# Editing an antibody against a DUF3768 protein

The target is a DUF3768 domain-containing protein from Alphaproteobacteria, possibly just one domain of it. Its site spans a helical face, a stretch of strand and neighbouring loops. All structures and outcomes here come from computation, not measurement.

Target sequence: MNDAAKIAILNDRARQTFMDCRVVITQGIQSLGETATAEILSAVQSFDAFTADNDPYGEHDFGKIIYAGTDVFWKWDYYDLDFTMHSPDPTDTTVTARVLTIMLAEEY

Starting antibody Fv: VH: QVQLVQSGAEVKKPGSSVKVSCKASGGTFSRDEVSWVRQAPGQGLEWMGGIIFFLGAANYAQKFQGRVTITADESTSTAYMELSSLRSEDTAVYYCARARLSATEGDGFDVWGQGTMVTVSS VL: QSVLTQPPSVSGAPGQRVTISCTGGNSYIGLFSIVHWYQQLPGAAPKLLIYGNNQRASGVPDRFSGSQSGTSASLAITGLQADDEADYYCQSYNLVLNADFFGGGTQLTVL

Predicted complex (target, then binder):
Amino acid sequence: MNDAAKIAILNDRARQTFMDCRVVITQGIQSLGETATAEILSAVQSFDAFTADNDPYGEHDFGKIIYAGTDVFWKWDYYDLDFTMHSPDPTDTTVTARVLTIMLAEEY
Amino acid sequence: QVQLVQSGAEVKKPGSSVKVSCKASGGTFSRDEVSWVRQAPGQGLEWMGGIIFFLGAANYAQKFQGRVTITADESTSTAYMELSSLRSEDTAVYYCARARLSATEGDGFDVWGQGTMVTVSS
Amino acid sequence: QSVLTQPPSVSGAPGQRVTISCTGGNSYIGLFSIVHWYQQLPGAAPKLLIYGNNQRASGVPDRFSGSQSGTSASLAITGLQADDEADYYCQSYNLVLNADFFGGGTQLTVL
Repeated sequence: MNDAAKIAILNDRARQTFMDCRVVITQGIQSLGETATAEILSAVQSFDAFTADNDPYGEHDFGKIIYAGTDVFWKWDYYDLDFTMHSPDPTDTTVTARVLTIMLAEEY
Repeated sequence: QVQLVQSGAEVKKPGSSVKVSCKASGGTFSRDEVSWVRQAPGQGLEWMGGIIFFLGAANYAQKFQGRVTITADESTSTAYMELSSLRSEDTAVYYCARARLSATEGDGFDVWGQGTMVTVSS
Repeated sequence: QSVLTQPPSVSGAPGQRVTISCTGGNSYIGLFSIVHWYQQLPGAAPKLLIYGNNQRASGVPDRFSGSQSGTSASLAITGLQADDEADYYCQSYNLVLNADFFGGGTQLTVL
């Protein structure tokens, strides 16, 4: 299994469960209200619409959803455990802190 | 191993402000969230707000919006909480508490400071 | 008033099992929330017992356990001992609200 496939498995598990990661929602998402925020979080968890165009490296590290006509992006970033730099190995959960950011497309 | 050491007790008049410090001893806050929790005499715990050190981002309980300011100084590993427009109802023990940011959001407040008594009286 | 409801007191005899409930509705305990539990002895700062709904903190014996179902969380203490007599607090973090909440606390008496 190549590194991209390993990363995709880790990203999918973390995104679908919100476990083994840090989830960050932006002020733009929160400003839509509690009901919208909860529905967006659920939609991000259930996202599976990866294509060659939107996921060219097969890492499942970015996606777009549409909520009530509003474009919403979600995105993985990989940090070292001290949150000072990029992870030394995103395939190794013992050295990686995964951060999922959910934002309005205009905040990207 | 990390200990949180808070500044000493304070007696304040209504309408004034108080600023309480919380310093990491035996470690740093670099990957921590530090929150402030108060407890009035004979009452329960009340979350006031917190700050994630490496982001410098503070978040506040709605009840305290506009009266509380939480800041961090990474160079000294110290968090601060300032509460303004004090009233007698603000008499409480003020705790700082930290959660180590692991790869998950599920970590509780595993280290607490000793508490700082703030008394508001005329 | 706390938005997380705990019974004000519970009691049990040594060796028995007690449970302490924490109820907050969908906004405070539910799909995007995580619950923690704390013990507070008289005159002391709170001590973490359970984090992440059901994980024991370091040094906490396995007779303490946490669970969450629907909009309710529960702390169970089995093999009750005299030194379990303390105040117990639930705390939720809810991602939608981006905020923490404490329950009102439960005084446990060992009879």

Numbering is sequential along each chain. Antibody residues are marked heavy or light; all others are the target's. Initially, the light chain lay against Phe18 and the helical residues from Gln30 to Leu41. Heavy CDR-H3 ran along Asp20 to Val23, and all three heavy loops approached the loop carrying Phe83.

## The helical face and the Phe83 loop

Round 1 paired heavy Ser30Lys with light Asn98His. The serine, in CDR-H1, grazed Asp82, and the asparagine, in CDR-L3, rested on Gln30. Carrying both edits, the antibody was predicted to be a far weaker binder than the running best, still the starting design. No reliable pose emerged, so the contacts could not explain the drop.

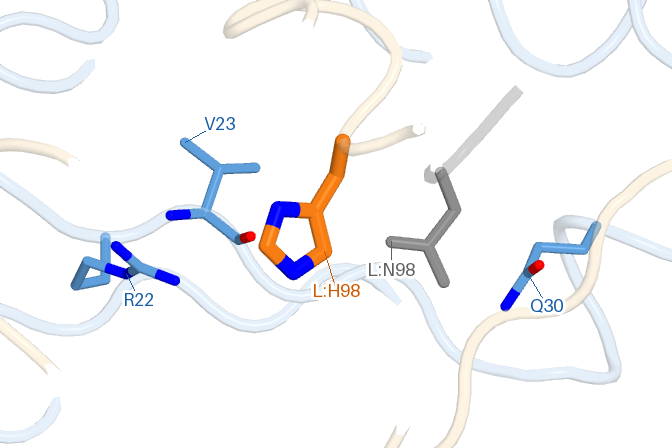
Light Asn98His near target Arg22, Val23 and Gln30, with the old side chain gray, the new one orange and target residues blue. Dashes in these pictures mark polar contacts in a single prediction; the discussion ignores those that don't recur across predictions.

Round 2 combined heavy Ser30Tyr, again beside Asp82, with light Val96Gly, whose valine lay against Glu34, Thr37 and Ala38. Introducing them lowered the predicted affinity and left the pose uncertain. Glycine has no side chain to cover the helix and makes a loop more flexible, either of which might have contributed.

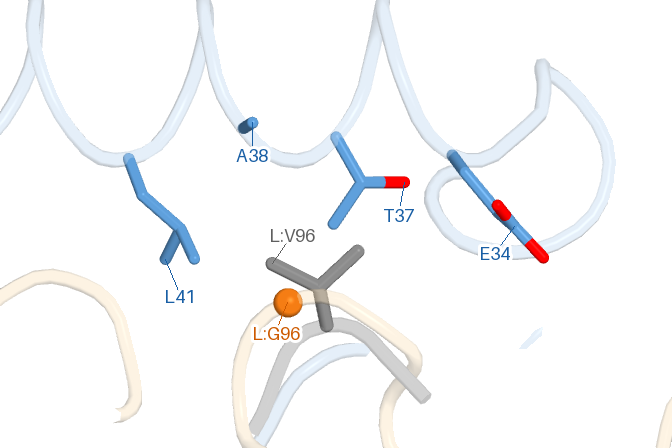
Light Val96Gly beside target Glu34, Thr37, Ala38 and Leu41.

Round 3 made heavy Phe54Trp and light Leu95Gln. The phenylalanine, in CDR-H2, touched Phe83, while the leucine nestled among Phe18, Val23 and Leu41. Once these edits were made, the modelled interaction was undermined, with no trustworthy pose. A polar amide may have suited that hydrophobic patch poorly, or tryptophan may have been too bulky.

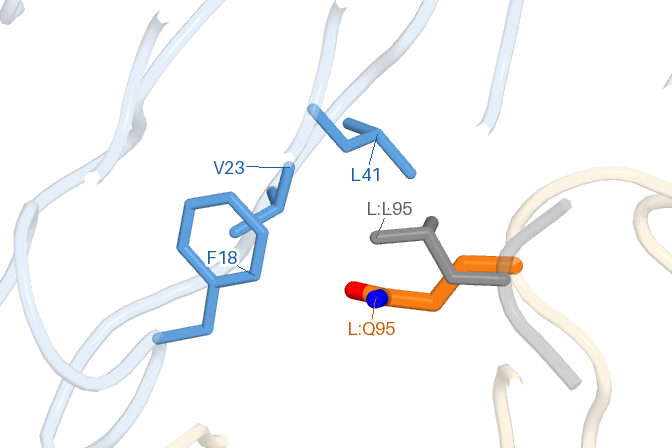
Light Leu95Gln overlaid on the earlier pose, with target Phe18, Val23 and Leu41.

Round 4 joined heavy Thr104Met, where threonine touched Asp20, to light Leu95Ser at the same hydrophobic patch. Carrying these, the antibody was expected to bind much more weakly and could not be placed with confidence. Serine would probably have left the patch poorly filled, although the methionine could have shared the cost.

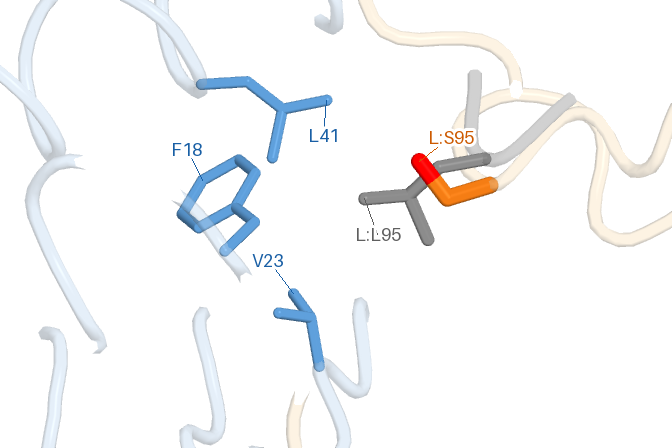
Light Leu95Ser overlaid on the earlier pose, with target Phe18, Val23 and Leu41.

Round 5 tried light Phe32Leu and light Val96Ile. The CDR-L1 phenylalanine covered Phe18, Ala38 and Leu41, next to the valine's stretch of helix. Introducing the pair kept the predicted affinity about level, and the running best stayed. The pose shifted: the leucine had no lasting contact, the isoleucine touched Glu34 and Ala38, and heavy Arg31 left Leu81. New backbone hydrogen bonds from heavy Tyr60 and light Leu97 to Gln30 may have compensated.

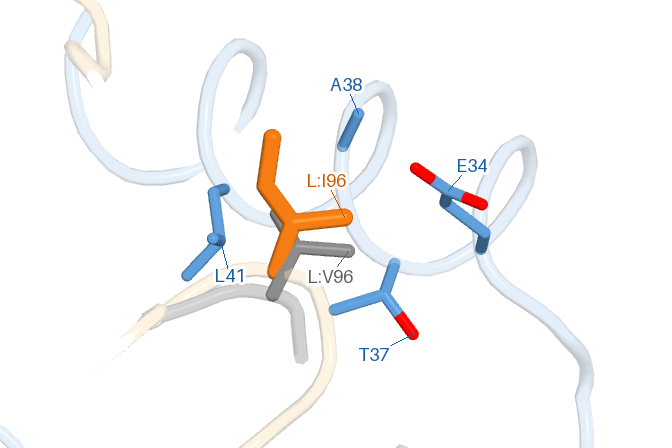
Light Val96Ile beside target Glu34, Thr37, Ala38 and Leu41.

Round 6 made heavy Ser30Gly and heavy Phe54Leu, at residues that brushed Asp82 and leaned on Phe83, respectively. With both in place, the computed interaction was weakened and the pose unresolved. Losing contact between aromatic rings was one possible cause, and a looser CDR-H1 another.

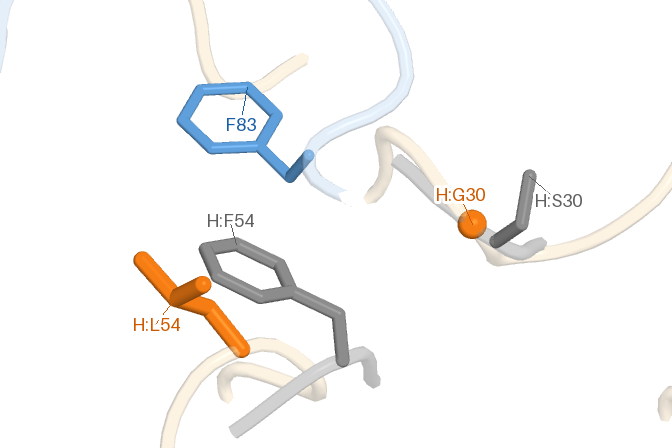
Heavy Phe54Leu and heavy Ser30Gly overlaid on the earlier pose, with target Phe83.

Round 7 combined heavy Arg31Trp with heavy Glu105Arg. The arginine lay on Leu81 and Asp82, hydrogen-bonding to the Leu81 backbone. The glutamate residue bonded to the backbones of Cys21 and Val23 and touched Arg22. Carrying these edits, the antibody was probably a weaker binder, by prediction, and had no dependable pose. Removing a positive charge near Asp82 and adding one near Arg22 could both have been unfavourable.

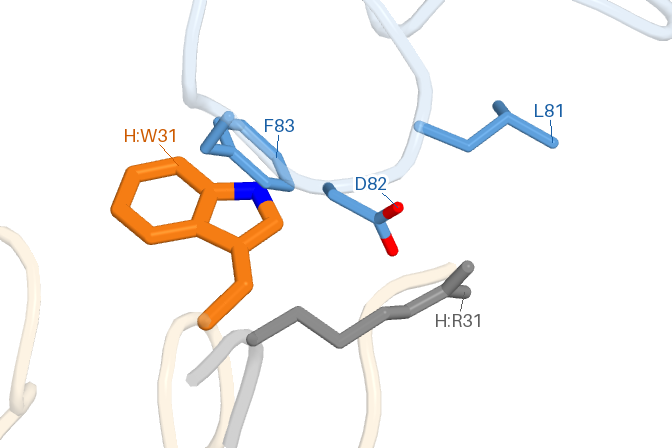
Heavy Arg31Trp overlaid on the earlier pose, with target Leu81, Asp82 and Phe83.

Round 8 paired heavy Leu101Gln, whose leucine met Phe83, with light Val96Leu on the helical face. Introducing them sharply lowered the predicted affinity, and no convincing pose remained. Leucine lacks the branch close to the backbone that valine and isoleucine share, which might have mattered, but the glutamine's effect could not be separated.

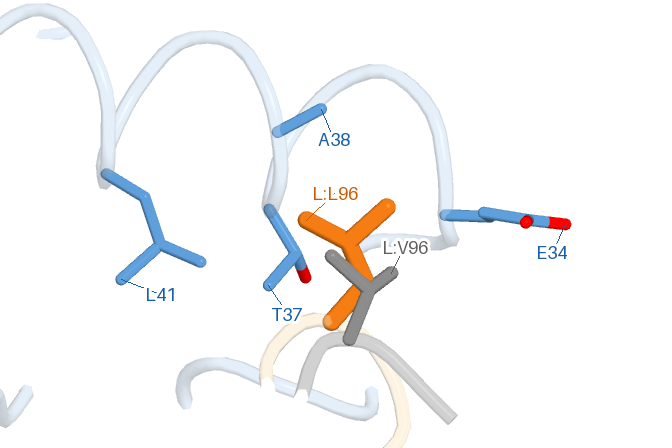
Light Val96Leu beside target Glu34, Thr37, Ala38 and Leu41.

## The rim at Asp82 and Glu34

Round 9 made heavy Ser30Arg and light Ser27Arg, at serines that only skimmed Asp82 and Glu34, respectively. Once they were made, the modelled interaction was greatly strengthened, and this became the running best. Heavy Arg30 lay along Asp82, Phe83 and Thr84, while light Arg27 formed a salt bridge with Glu34. Long, positive side chains apparently reached acidic residues that serine scarcely could.

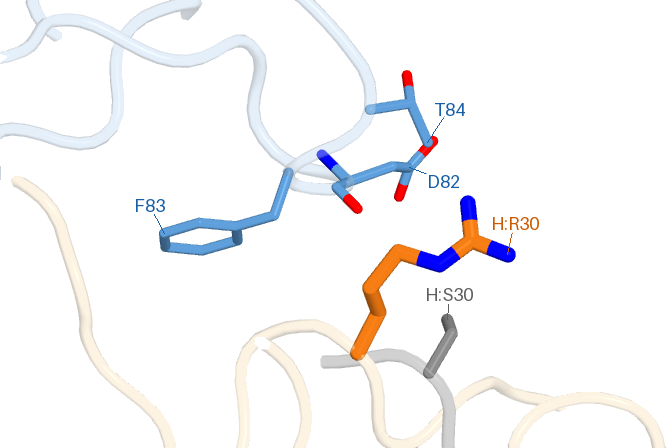
Heavy Ser30Arg beside target Asp82, Phe83 and Thr84.

Round 10 tried light Arg27Gly, at that salt bridge, with light Leu95Ile, at the Phe18, Val23 and Leu41 patch. Carrying both, the antibody was predicted to bind far more weakly than the new running best. Its pose was uncertain. Glycine could not pair with Glu34, and isoleucine's different shape may also have fitted poorly.

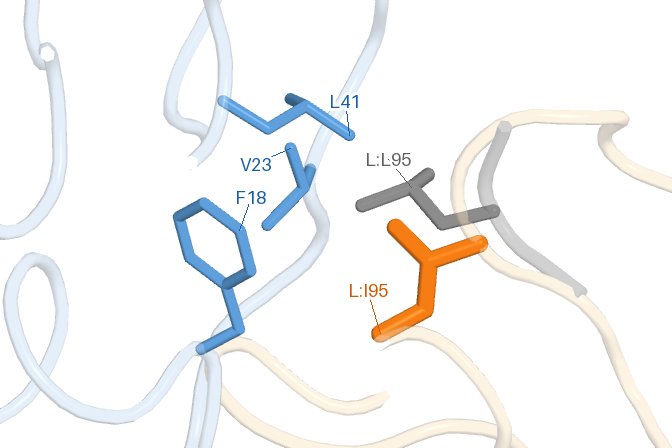
Light Leu95Ile overlaid on the earlier pose, with target Phe18, Val23 and Leu41.

## CDR-H3 and the strand at Arg22

Round 11 made heavy Leu101Ser and heavy Ala103Ser. By then the leucine touched Arg22 and Phe83, and the alanine just brushed Asp20, Thr93 and Thr96. Introducing the serines raised the predicted affinity, and both were carried forward. Heavy Ser101 made a backbone hydrogen bond to Arg22, heavy Ser103 settled against Asp20, and heavy Thr104 gained bonds to the Cys21 and Val23 backbones. Small polar residues perhaps helped the loop align with the strand, outweighing contacts that CDR-H1 lost.

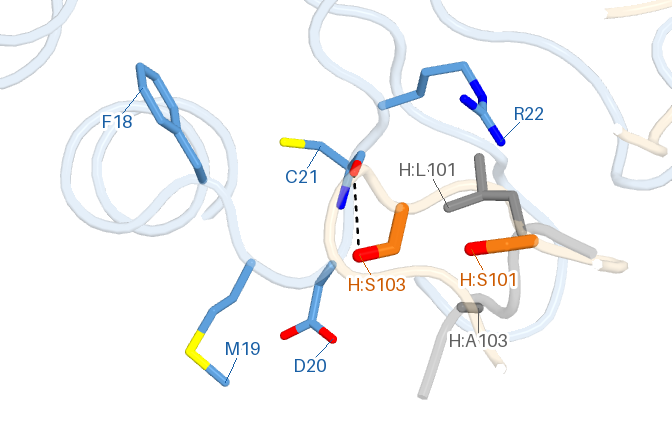
Heavy Ala103Ser and heavy Leu101Ser near target Asp20, Cys21 and Arg22, with the old binder overlaid on the new pose.

Round 12 combined heavy Ser102Thr with light Asn94Ser. The serine made only glancing contact with Asp20, Cys21 and Arg22, and the asparagine had no consistent partner. With these edits, the computed interaction was strengthened, and both joined the running best. Heavy Thr102 packed against Phe83 and Ala97, and heavy Arg31 regained its Leu81 hydrogen bond. Threonine's extra methyl group plausibly suited this nonpolar spot, though light Ser94, also without a partner, could have acted indirectly.

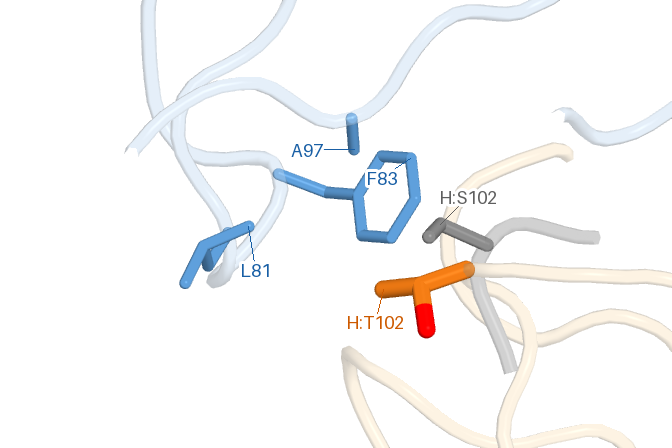
Heavy Ser102Thr beside target Leu81, Phe83 and Ala97.

## The aromatic contacts and Glu34

Round 13 paired heavy Phe54Leu, whose ring now touched Phe83 and Val99, with light Arg27Met at the Glu34 salt bridge. Carrying them, the antibody was expected to be a far weaker binder. The leucine kept Phe83 but lost Val99, and the methionine touched Glu34 without a charge to pair with it. Either loss could have been responsible.

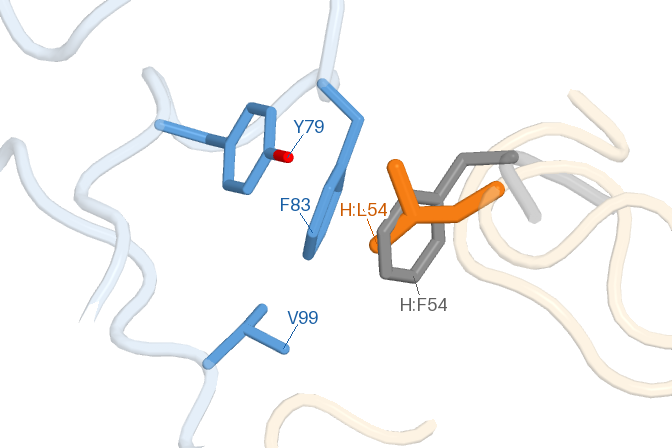
Heavy Phe54Leu beside target Tyr79, Phe83 and Val99.

Round 14 made light Arg27Lys, again opposite Glu34, and light Phe32Ile, whose ring now spread over Phe18, Ala38, Leu41, Ser42 and Gln45. Introducing these greatly lowered the predicted affinity. Lysine kept the salt bridge, but isoleucine merely grazed Met19, and heavy CDR-H1 lost contacts with Leu81 and Asp82. The missing ring seemed the likelier cause, with no shift like that of round 5 evidently making up for it.

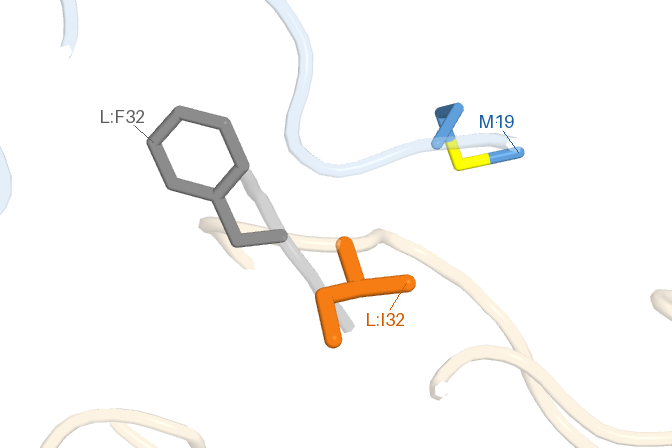
Light Phe32Ile near target Met19, with the old binder overlaid on the new pose.

## The loops at Asp82 and Asp20

Round 15 tried heavy Arg30Ser and heavy Asp107Glu. The arginine lay along Asp82 to Thr84, bonding to the Asp82 and Phe83 backbones; the aspartate had no stable contact. Once the edits were made, the modelled interaction was roughly preserved, and the running best stayed. Serine kept the Asp82 backbone bond, and glutamate found no partner. This suggested that light Arg27 had mattered more in round 9, although the surrounding design had since changed.

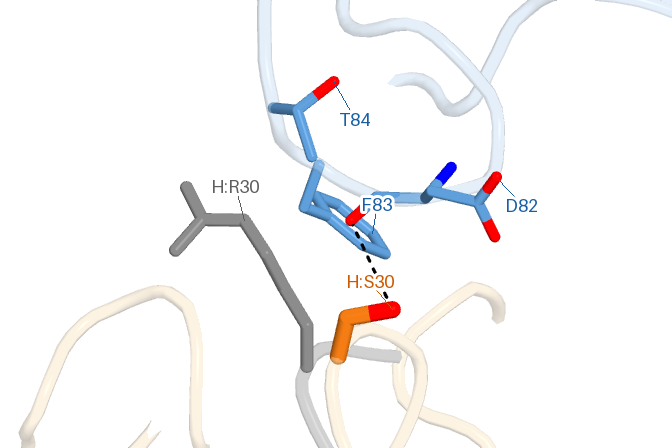
Heavy Arg30Ser beside target Asp82, Phe83 and Thr84.

Round 16 combined heavy Arg30Tyr, at the same spot, with heavy Glu105Leu. The glutamate touched Met19 and bonded to the Asp20 backbone, close to that residue's negative charge. Carrying both, the antibody was predicted to bind about as well as the running best, which was retained. Tyrosine rested on Asp82 and Thr84, and leucine skimmed Phe18 and Met19. Relief from charge repulsion may have offset the lost hydrogen bonds.

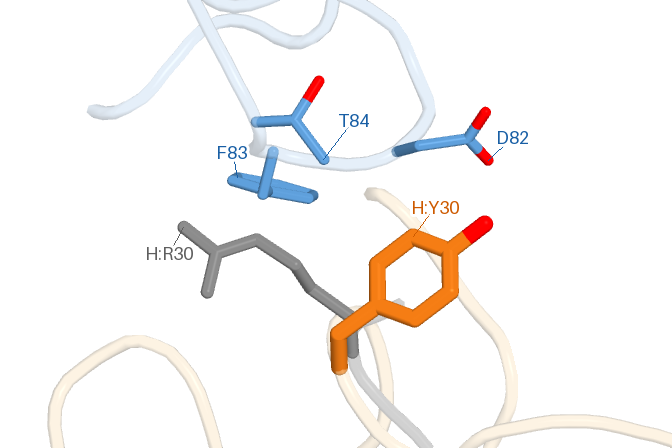
Heavy Arg30Tyr beside target Asp82, Phe83 and Thr84.

## What the target wants from a binder

The best design came from round 12 and carried heavy Ser30Arg, Leu101Ser, Ser102Thr and Ala103Ser, with light Ser27Arg and Asn94Ser. Its interface was modelled with confidence, and it was predicted to bind far better than the start.

Final sequence: VH: QVQLVQSGAEVKKPGSSVKVSCKASGGTFRRDEVSWVRQAPGQGLEWMGGIIFFLGAANYAQKFQGRVTITADESTSTAYMELSSLRSEDTAVYYCARARSTSTEGDGFDVWGQGTMVTVSS VL: QSVLTQPPSVSGAPGQRVTISCTGGNRYIGLFSIVHWYQQLPGAAPKLLIYGNNQRASGVPDRFSGSQSGTSASLAITGLQADDEADYYCQSYSLVLNADFFGGGTQLTVL

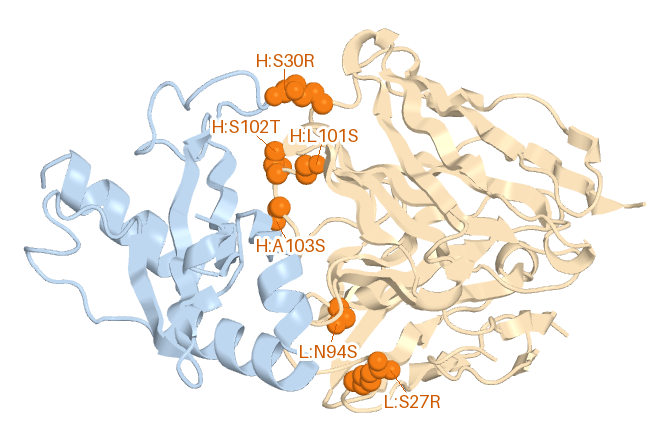
The final complex, with the target pale blue, the binder pale orange and side chains that differ from the start as orange spheres.

Because every round made two edits, preferences at single positions remain inferences. On the helical face, the predictions favor a positive charge at light 27 for Glu34, phenylalanine at light 32, leucine at light 95 for the hydrophobic patch, and valine or perhaps isoleucine at light 96.

Along the strand, they favor serines at heavy 101 and 103, with heavy Thr104 bonding to the target's backbone. Around Phe83, they favor heavy Thr102, Phe54 and Arg31. Heavy 30 and 105 looked more tolerant in the finished interface, while heavy Glu33, paired with Arg22, went untested.

The predictions argue against removing the charge at light 27, making light 95 polar, or giving up the phenylalanine rings without compensating contacts. Even swaps between hydrophobic residues often accompanied weaker predicted binding, so shape appeared to matter as much as chemical class.